# Fitting a helical minibinder to a VOC domain-containing protein

The target was a VOC domain-containing protein, or possibly one domain of it: MCRAWVTPATGSTASPAKAPSEARGAPASLCSMDWKLELVFVPVSDVDRAKDFYVNKVGFNADYDERPMDGIRFVQLTPPGSGCSIAIGEGLNDAPPGTAPSLQLVVSDINAAHDQLKANGVDVSDVDIQDWGHFVYFADPDGNKWAVQYLPNRPNG

The starting design was an 84-residue minibinder: SLNYEEMTKFEKKVWDKYMRKMRKTYDKMKAHKGKDYEVNMQAMKEMKDIKKEIKKLKREHPDDEVVSELLRKVETLMRIIALN

Predicted structure:
């Protein structure tokens, strides 16, 4: 589930607050259709090193690890419980390693996430407590940046 | 665990044909660095045609591991093309 890009409404949408559902004059099919971010490319320089980091240190699931031909490798990694995955690999595109946009995960227990990352040797920040969320930050071996957050207004994520 | 040396004559022929076709299509797309919409569309069309041929082989040889692997490979390449 990739909802990190939609900022939780900390009241940031201007009033009037939630318009009634009838204010959405769109056809029923448009109003009922979800759009979900499915896959994000994360450029890495060493696929085995990155896979080990994400699977064994962060805890993602490796859905696919395929080499369709020499010089091309596609690895799909999914955070537990997420509908959105990342792709790492060889020969996929020309983006320089470490240049992914910052990505954000949400968890139900920020202290457990922090402690797991630290125990696994990840250089993770201390927990940063703000009114709208509790955060930890880390980077993969190529410098691709991540935040993990707990959202008090959405405690189940 | 596919071993080329252990493939049958039929399997080697099919493997060599489709690995060459997939490589040619993919390398042609990569030479334009994925910036040309028409080049990417053409590569996807060519991979769909290759997949159709492999699916026919799969129907004719449903238990053949080489045909199954080729199908997985073309599907992976199609996923990569869609990402670019």
């Amino acid at each position: 589930m990739c909802r990190a890009w939609v900022t939780p409404a900390t009241g940031s949408t201007a009033s009037p607050a939630k318009a009634p559902s009838e204010a959405r004059g769109a056809p029923a099919s448009l109003c009922s259709m979800d759009w979900k971010l499915e896959l994000v490319f994360v450029p890495v320089s060493d696929v085995d090193r990155a896979k080990d980091f994400y699977v064994n240190k962060v805890g993602f699931n490796a859905d696919y690890d395929e080499r369709p031909m020499d010089g091309i490798r596609f690895v799909q990694l999914t955070p537990p419980g997420s509908g959105c995955s990342i792709a790492i690999g060889e020969g996929l595109n020309d983006a320089p390693p470490g240049t992914a946009p910052s990505l954000q995960l949400v968890v139900s227990d920020i202290n457990a996430a922090h402690d797991q990352l630290k125990a696994n040797g990840v250089d993770v920040s201390d927990v940063d407590i703000q009114d709208w969320g509790h955060f930890v930050y880390f980077a993969d071996p190529d410098g691709n940046k991540w935040a993990v957050q707990y959202l008090p207004n959405r405690p189940n994520g | 665990s596919l071993n080329y040396e252990e493939m049958t004559k039929f399997e080697k022929k099919v493997w060599d044909k489709y690995m060459r076709k997939m490589r040619k299509t993919y390398d042609k797309m990569k030479a334009h660095k994925g910036k040309d919409y028409e080049v990417n569309m053409q590569a996807m069309k060519e991979m769909k045609d290759i997949k159709k041929e492999i699916k026919k082989l799969k129907r004719e040889h449903p238990d053949d591991e080489v045909v199954s692997e080729l199908l997985r490979k073309v599907e992976t390449l199609m996923r990569i093309i869609a990402l670019n």

The target site combined aromatic strand residues (Phe41, Tyr64 and Phe74) with two loops, one around Pro68 and Met69 and the other including Gly91 to Asp94. The binder's first helix lay against the loops, while its third helix reached both loops and strands.

All structures and binding effects described here were computed, not measured. Each design made one substitution in the parent sequence, meaning the best-ranked sequence at that point.

## The Asn93 loop and the strand face

K30M replaced binder Lys30, a first-helix residue that only grazed the target loop from Gly91 to Asp94. Computed binding went up, and K30M entered the parent sequence. Met30 settled against target Asn93, while binder Lys33 gained contact with target Asp94. A flexible, uncharged side chain probably lay against this loop more easily than lysine, whose charged tip prefers water.

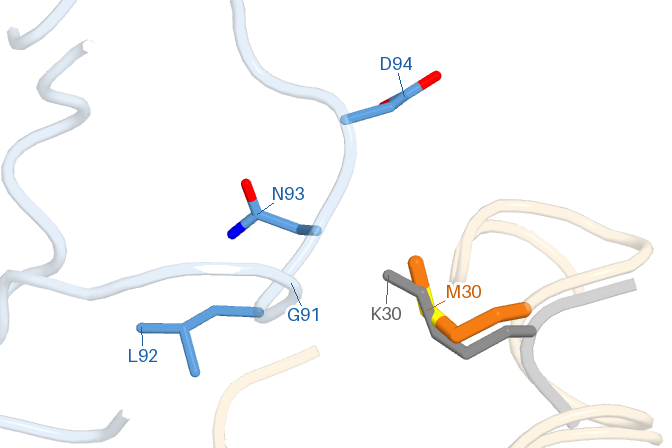
K30M beside target Gly91, Leu92, Asn93 and Asp94, with the old side chain in gray, the new one in orange and target residues in blue. The close-ups each come from a single predicted structure, whose polar contacts are dashed; the text goes by what most predictions agree on, which may be fewer bonds.

On the third helix, T76Y changed a threonine that hydrogen-bonded to target Tyr64 and touched Tyr64, Pro68 and Phe74. The design ranked lower. Tyr76 met target Glu66, Pro68 and Phe74 but no longer engaged Tyr64. That loss, or the ring's bulk, may have outweighed relief from a like-charge pairing between binder Glu69 and target Glu66.

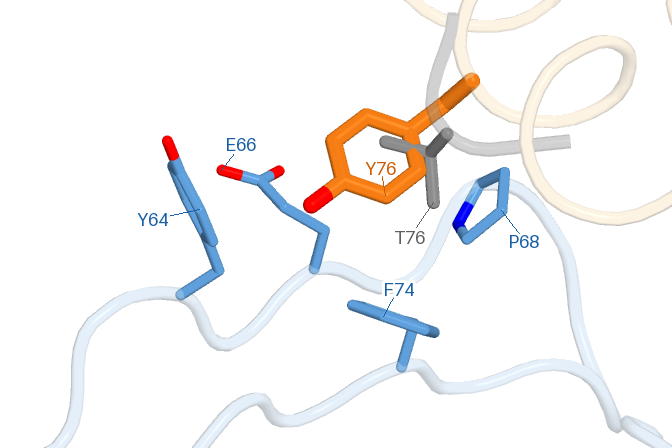
T76Y with target Tyr64, Glu66, Pro68 and Phe74.

K33H altered the binder loop, where Lys33 rested against target Asp94. Computed binding was essentially unchanged, so lysine stayed. His33 kept the contact and added a hydrogen bond to Asp94, but binder Met19 lost touch with target Met69, and the Glu69 pairing again disappeared. These changes may have cancelled out.

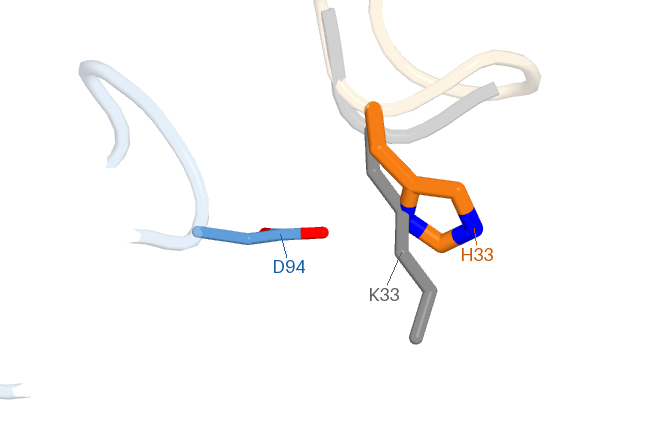
K33H with target Asp94.

## The Met69 loop and the Phe74 patch

R23W replaced a first-helix arginine that lay along target Met69 and hydrogen-bonded to the backbone of Asp70. The calculation disfavored it. Trp23 still touched Met69, but the hydrogen bond vanished, as did binder Met19's contact with Met69. A rigid ring apparently could not reproduce arginine's long reach to the backbone.

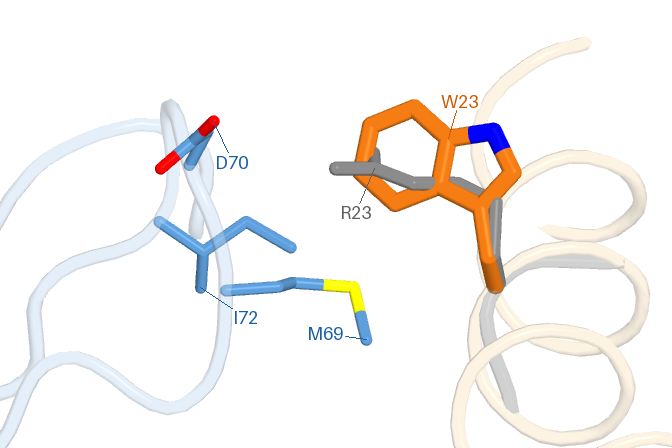
R23W with target Met69, Asp70 and Ile72, the old binder overlaid on the new pose.

I80F put an aromatic ring on the third helix, where Ile80 nestled against target Phe74 and Leu92. The result was a large predicted loss. Phe80 contacted Gly91 and Leu92 but not Phe74, and binder Met30 and Lys33 lost their contacts with target Asn93 and Asp94. The ring was probably too large to fit without disturbing the neighboring interface.

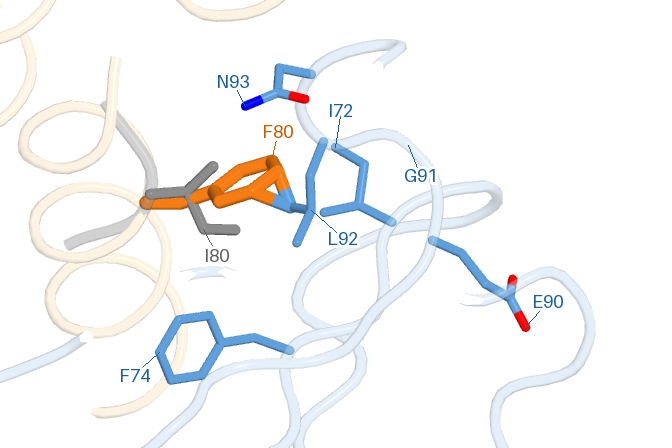
I80F among target Ile72, Phe74, Glu90, Gly91, Leu92 and Asn93.

## Loop backbones and the first helix

K33G removed the binder lysine side chain that leaned on target Asp94. The modelled interface improved, and K33G joined K30M in the parent sequence. Gly33 formed a backbone-to-backbone hydrogen bond with Asp94, and binder Asn84 now touched and hydrogen-bonded to target Asn93. Glycine allows close approaches and unusual backbone angles, which may have let the two loops meet.

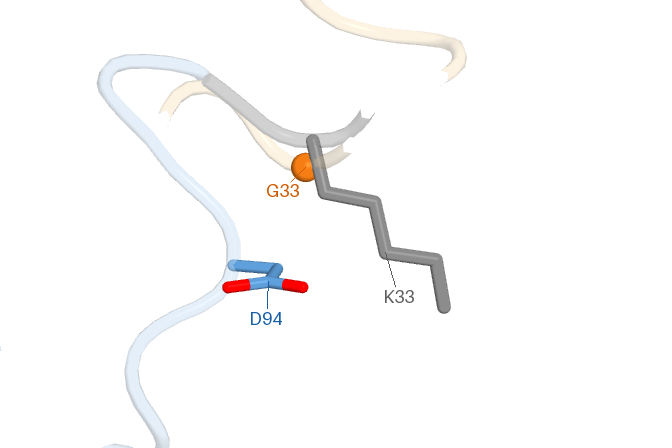
K33G with target Asp94.

R23N shortened the binder arginine that spanned target Met69 and the Asp70 backbone. Computed binding went down. Asn23 kept the Met69 contact without the hydrogen bond, and binder Met19 parted from Met69. New contacts from binder Tyr26 to target Met69 and binder Lys35 to target Asn93 did not compensate. Asparagine can donate hydrogen bonds, but was probably too short to make this one.

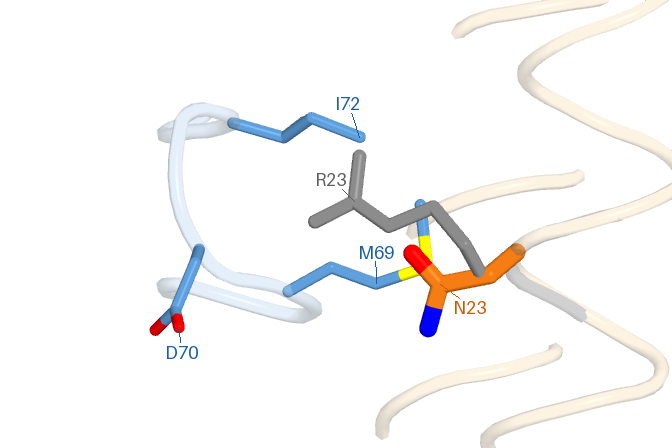
R23N with target Met69, Asp70 and Ile72.

Y26F took the hydroxyl off binder Tyr26, which sat against target Ile72 and hydrogen-bonded to the Gly91 backbone. The design ranked about level with the parent sequence, which kept tyrosine. Phe26 preserved the Ile72 contact without the hydrogen bond, suggesting that the ring supplied most of this position's contribution.

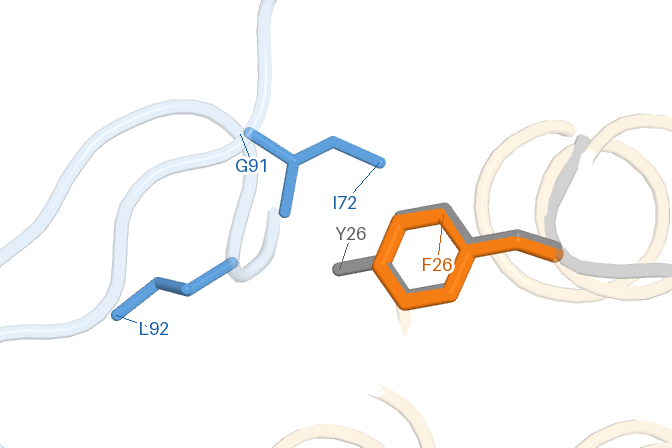
Y26F with target Ile72, Gly91 and Leu92.

V14I slightly enlarged a first-helix valine that had no lasting contact with the target. Computed binding held steady, and the substitution was not kept. Ile14 also stayed clear of the target, the likely reason for the indifference. Binder Lys35 gained contact with target Asn93, to no evident benefit.

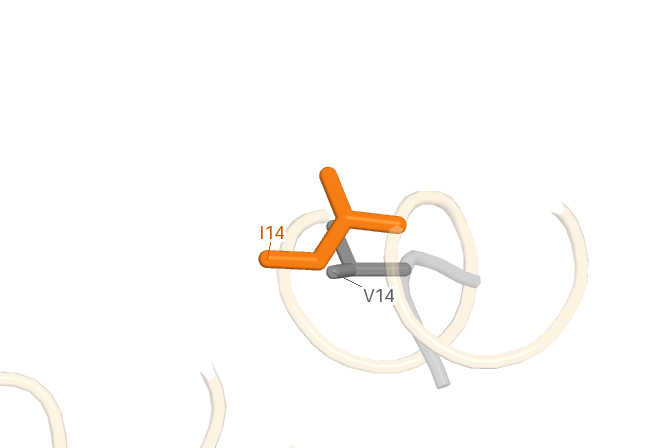
V14I, with no target residue near enough to be shown.

## The third helix and the binder's tail

L83G stripped away a third-helix side chain that touched target Leu39 and Phe41. The design ranked higher, and L83G was carried forward with K30M and K33G. Gly83 only brushed Phe41, but binder Asn84 now rested against that ring. Binder Lys35 gained contact with target Asn93 while losing a salt bridge to Asp94. Glycine may have given the tail room or freedom to settle, which would make the benefit indirect.

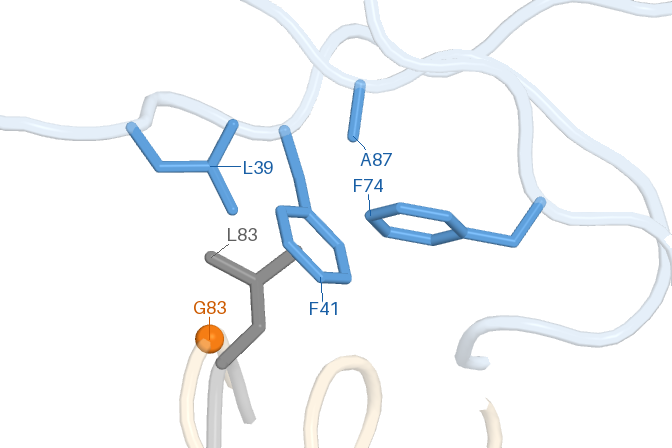
L83G with target Leu39, Phe41, Phe74 and Ala87.

I80L exchanged binder Ile80, still seated against target Phe74 and Leu92, for its isomer. The modelled interface deteriorated sharply. Leu80 touched the same residues, while binder Thr76 lost target Phe74 and binder Tyr26 gained target Met69. These contacts hardly explain so large an effect. Together with I80F, the result suggested that isoleucine's particular branched shape mattered beyond its hydrophobicity.

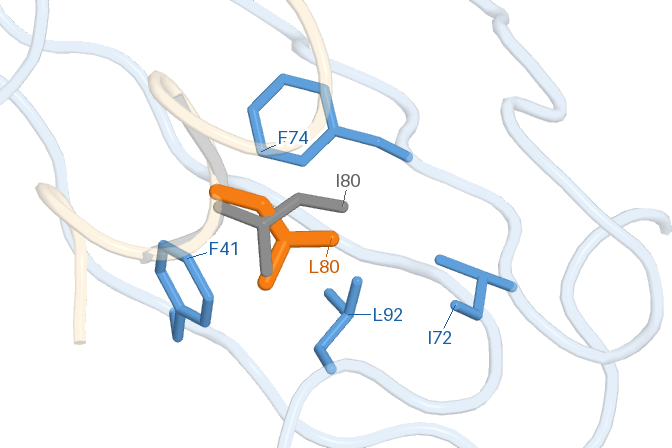
I80L with target Phe41, Ile72, Phe74 and Leu92, the old binder overlaid on the new pose.

K73A trimmed a third-helix lysine that lay against target Pro68 and hydrogen-bonded to the backbones of Arg67 and Pro68. There was no clear predicted gain or loss, and Lys73 remained. Ala73 kept only the nonpolar contact with Pro68. The lysine's hydrogen bonds may have been worth little more than the bonds to water they replaced.

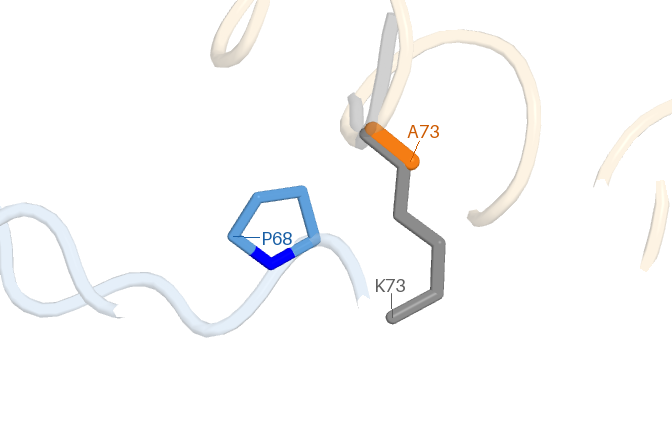
K73A with target Pro68, the old binder overlaid on the new pose.

N84Y changed the binder's terminal asparagine, which touched target Phe41 and Asn93 and hydrogen-bonded to Asn93 and the Leu92 backbone. Computed binding went down steeply. Tyr84 contacted Leu92 and Asn93 and bonded to their backbones, but left Phe41. Binder Gly33 lost its hydrogen bond to target Asp94, and binder Lys35 and Leu77 parted from target Asn93 and Ile72, respectively. Accommodating the ring probably unsettled the surrounding interface.

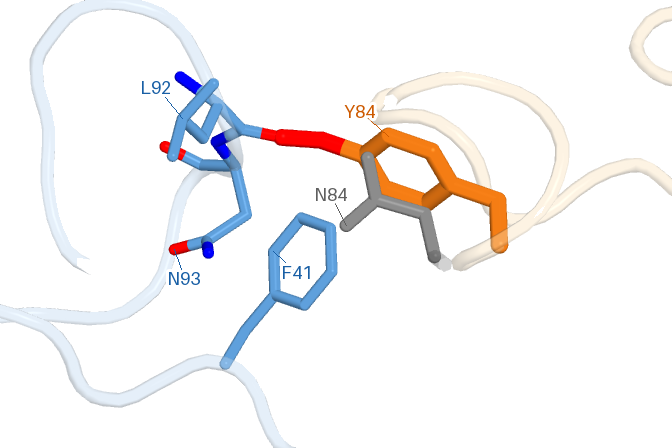
N84Y with target Phe41, Leu92 and Asn93.

## The backbone from Arg67 to Asp70

K73S placed a small polar residue where binder Lys73 touched target Pro68 and bonded to the Arg67 and Pro68 backbones. The ranking scarcely moved, leaving the parent sequence as it was. Ser73 kept both the contact and the hydrogen bond with Pro68, but not the bond to Arg67. As with alanine, neither length nor positive charge seemed necessary here.

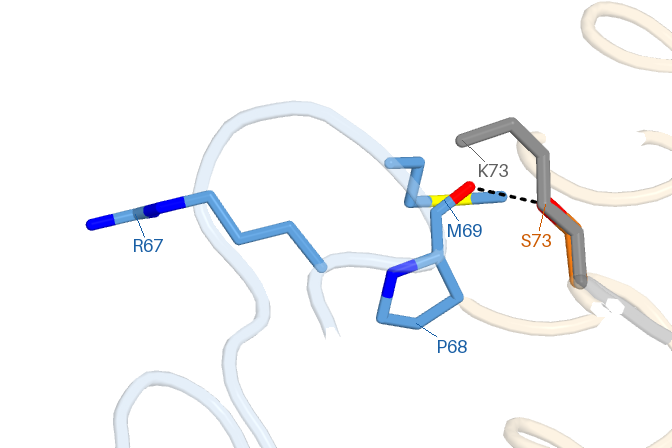
K73S with target Arg67, Pro68 and Met69.

R23N was also made in the parent sequence containing L83G, where binder Arg23 still touched target Met69 and bonded to the Asp70 backbone. The design was disfavored by the calculation. Asn23 retained only the Met69 contact. Every replacement at this position lost the backbone bond and ranked lower, supporting the inference that this bond mattered.

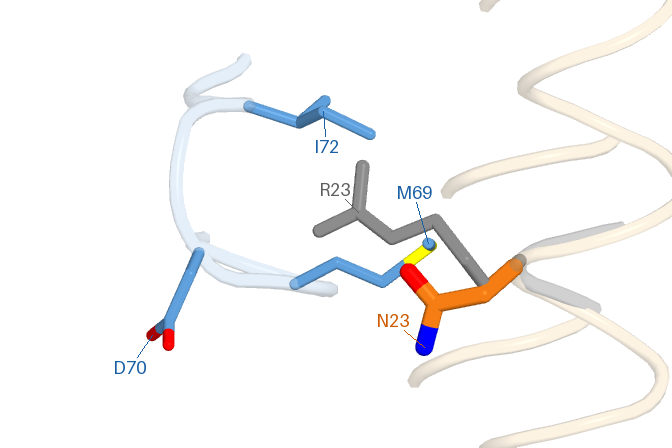
R23N beside target Met69, Asp70 and Ile72.

## What this target wants from a binder

The best design combined K30M, K33G and L83G, ranked far higher than the start, and had a confidently predicted interface: SLNYEEMTKFEKKVWDKYMRKMRKTYDKMMAHGGKDYEVNMQAMKEMKDIKKEIKKLKREHPDDEVVSELLRKVETLMRIIAGN

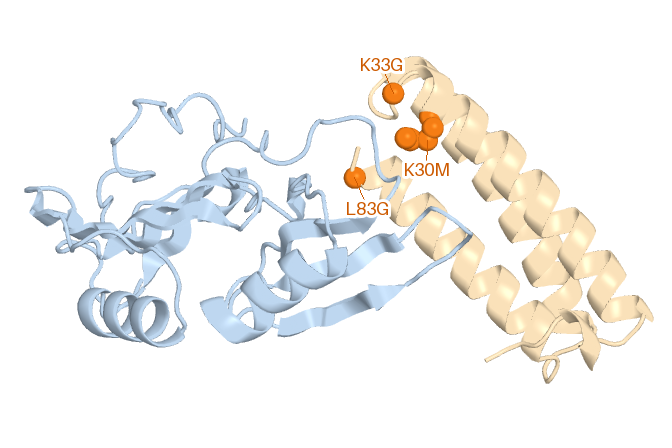
The whole final complex, with the target in pale blue, the binder in pale orange and side chains that differ from the start as orange spheres.

The predictions favored isoleucine at binder position 80, against target Phe74 and Leu92, with a compact threonine at 76. They also favored arginine at 23, reaching the target's Asp70 backbone, and asparagine at 84, linking target Phe41 with Leu92 and Asn93. Along the target's Asn93 loop they preferred methionine at binder position 30 and glycine at 33, with another glycine at 83, beside the binder's terminus.

Other binder positions were more forgiving: 26 accepted tyrosine or phenylalanine, 73 lysine, alanine or serine, and 14 valine or isoleucine. Binder Met19, Leu77 and Arg79 also contacted the target but were never varied.

The calculation argued against large aromatic rings at binder positions 23, 76, 80 and 84, against shortening Arg23 to asparagine, and against treating leucine as interchangeable with Ile80. Overall, it favored a closely fitted hydrophobic center, edged by residues that let the binder approach the target's loop backbones.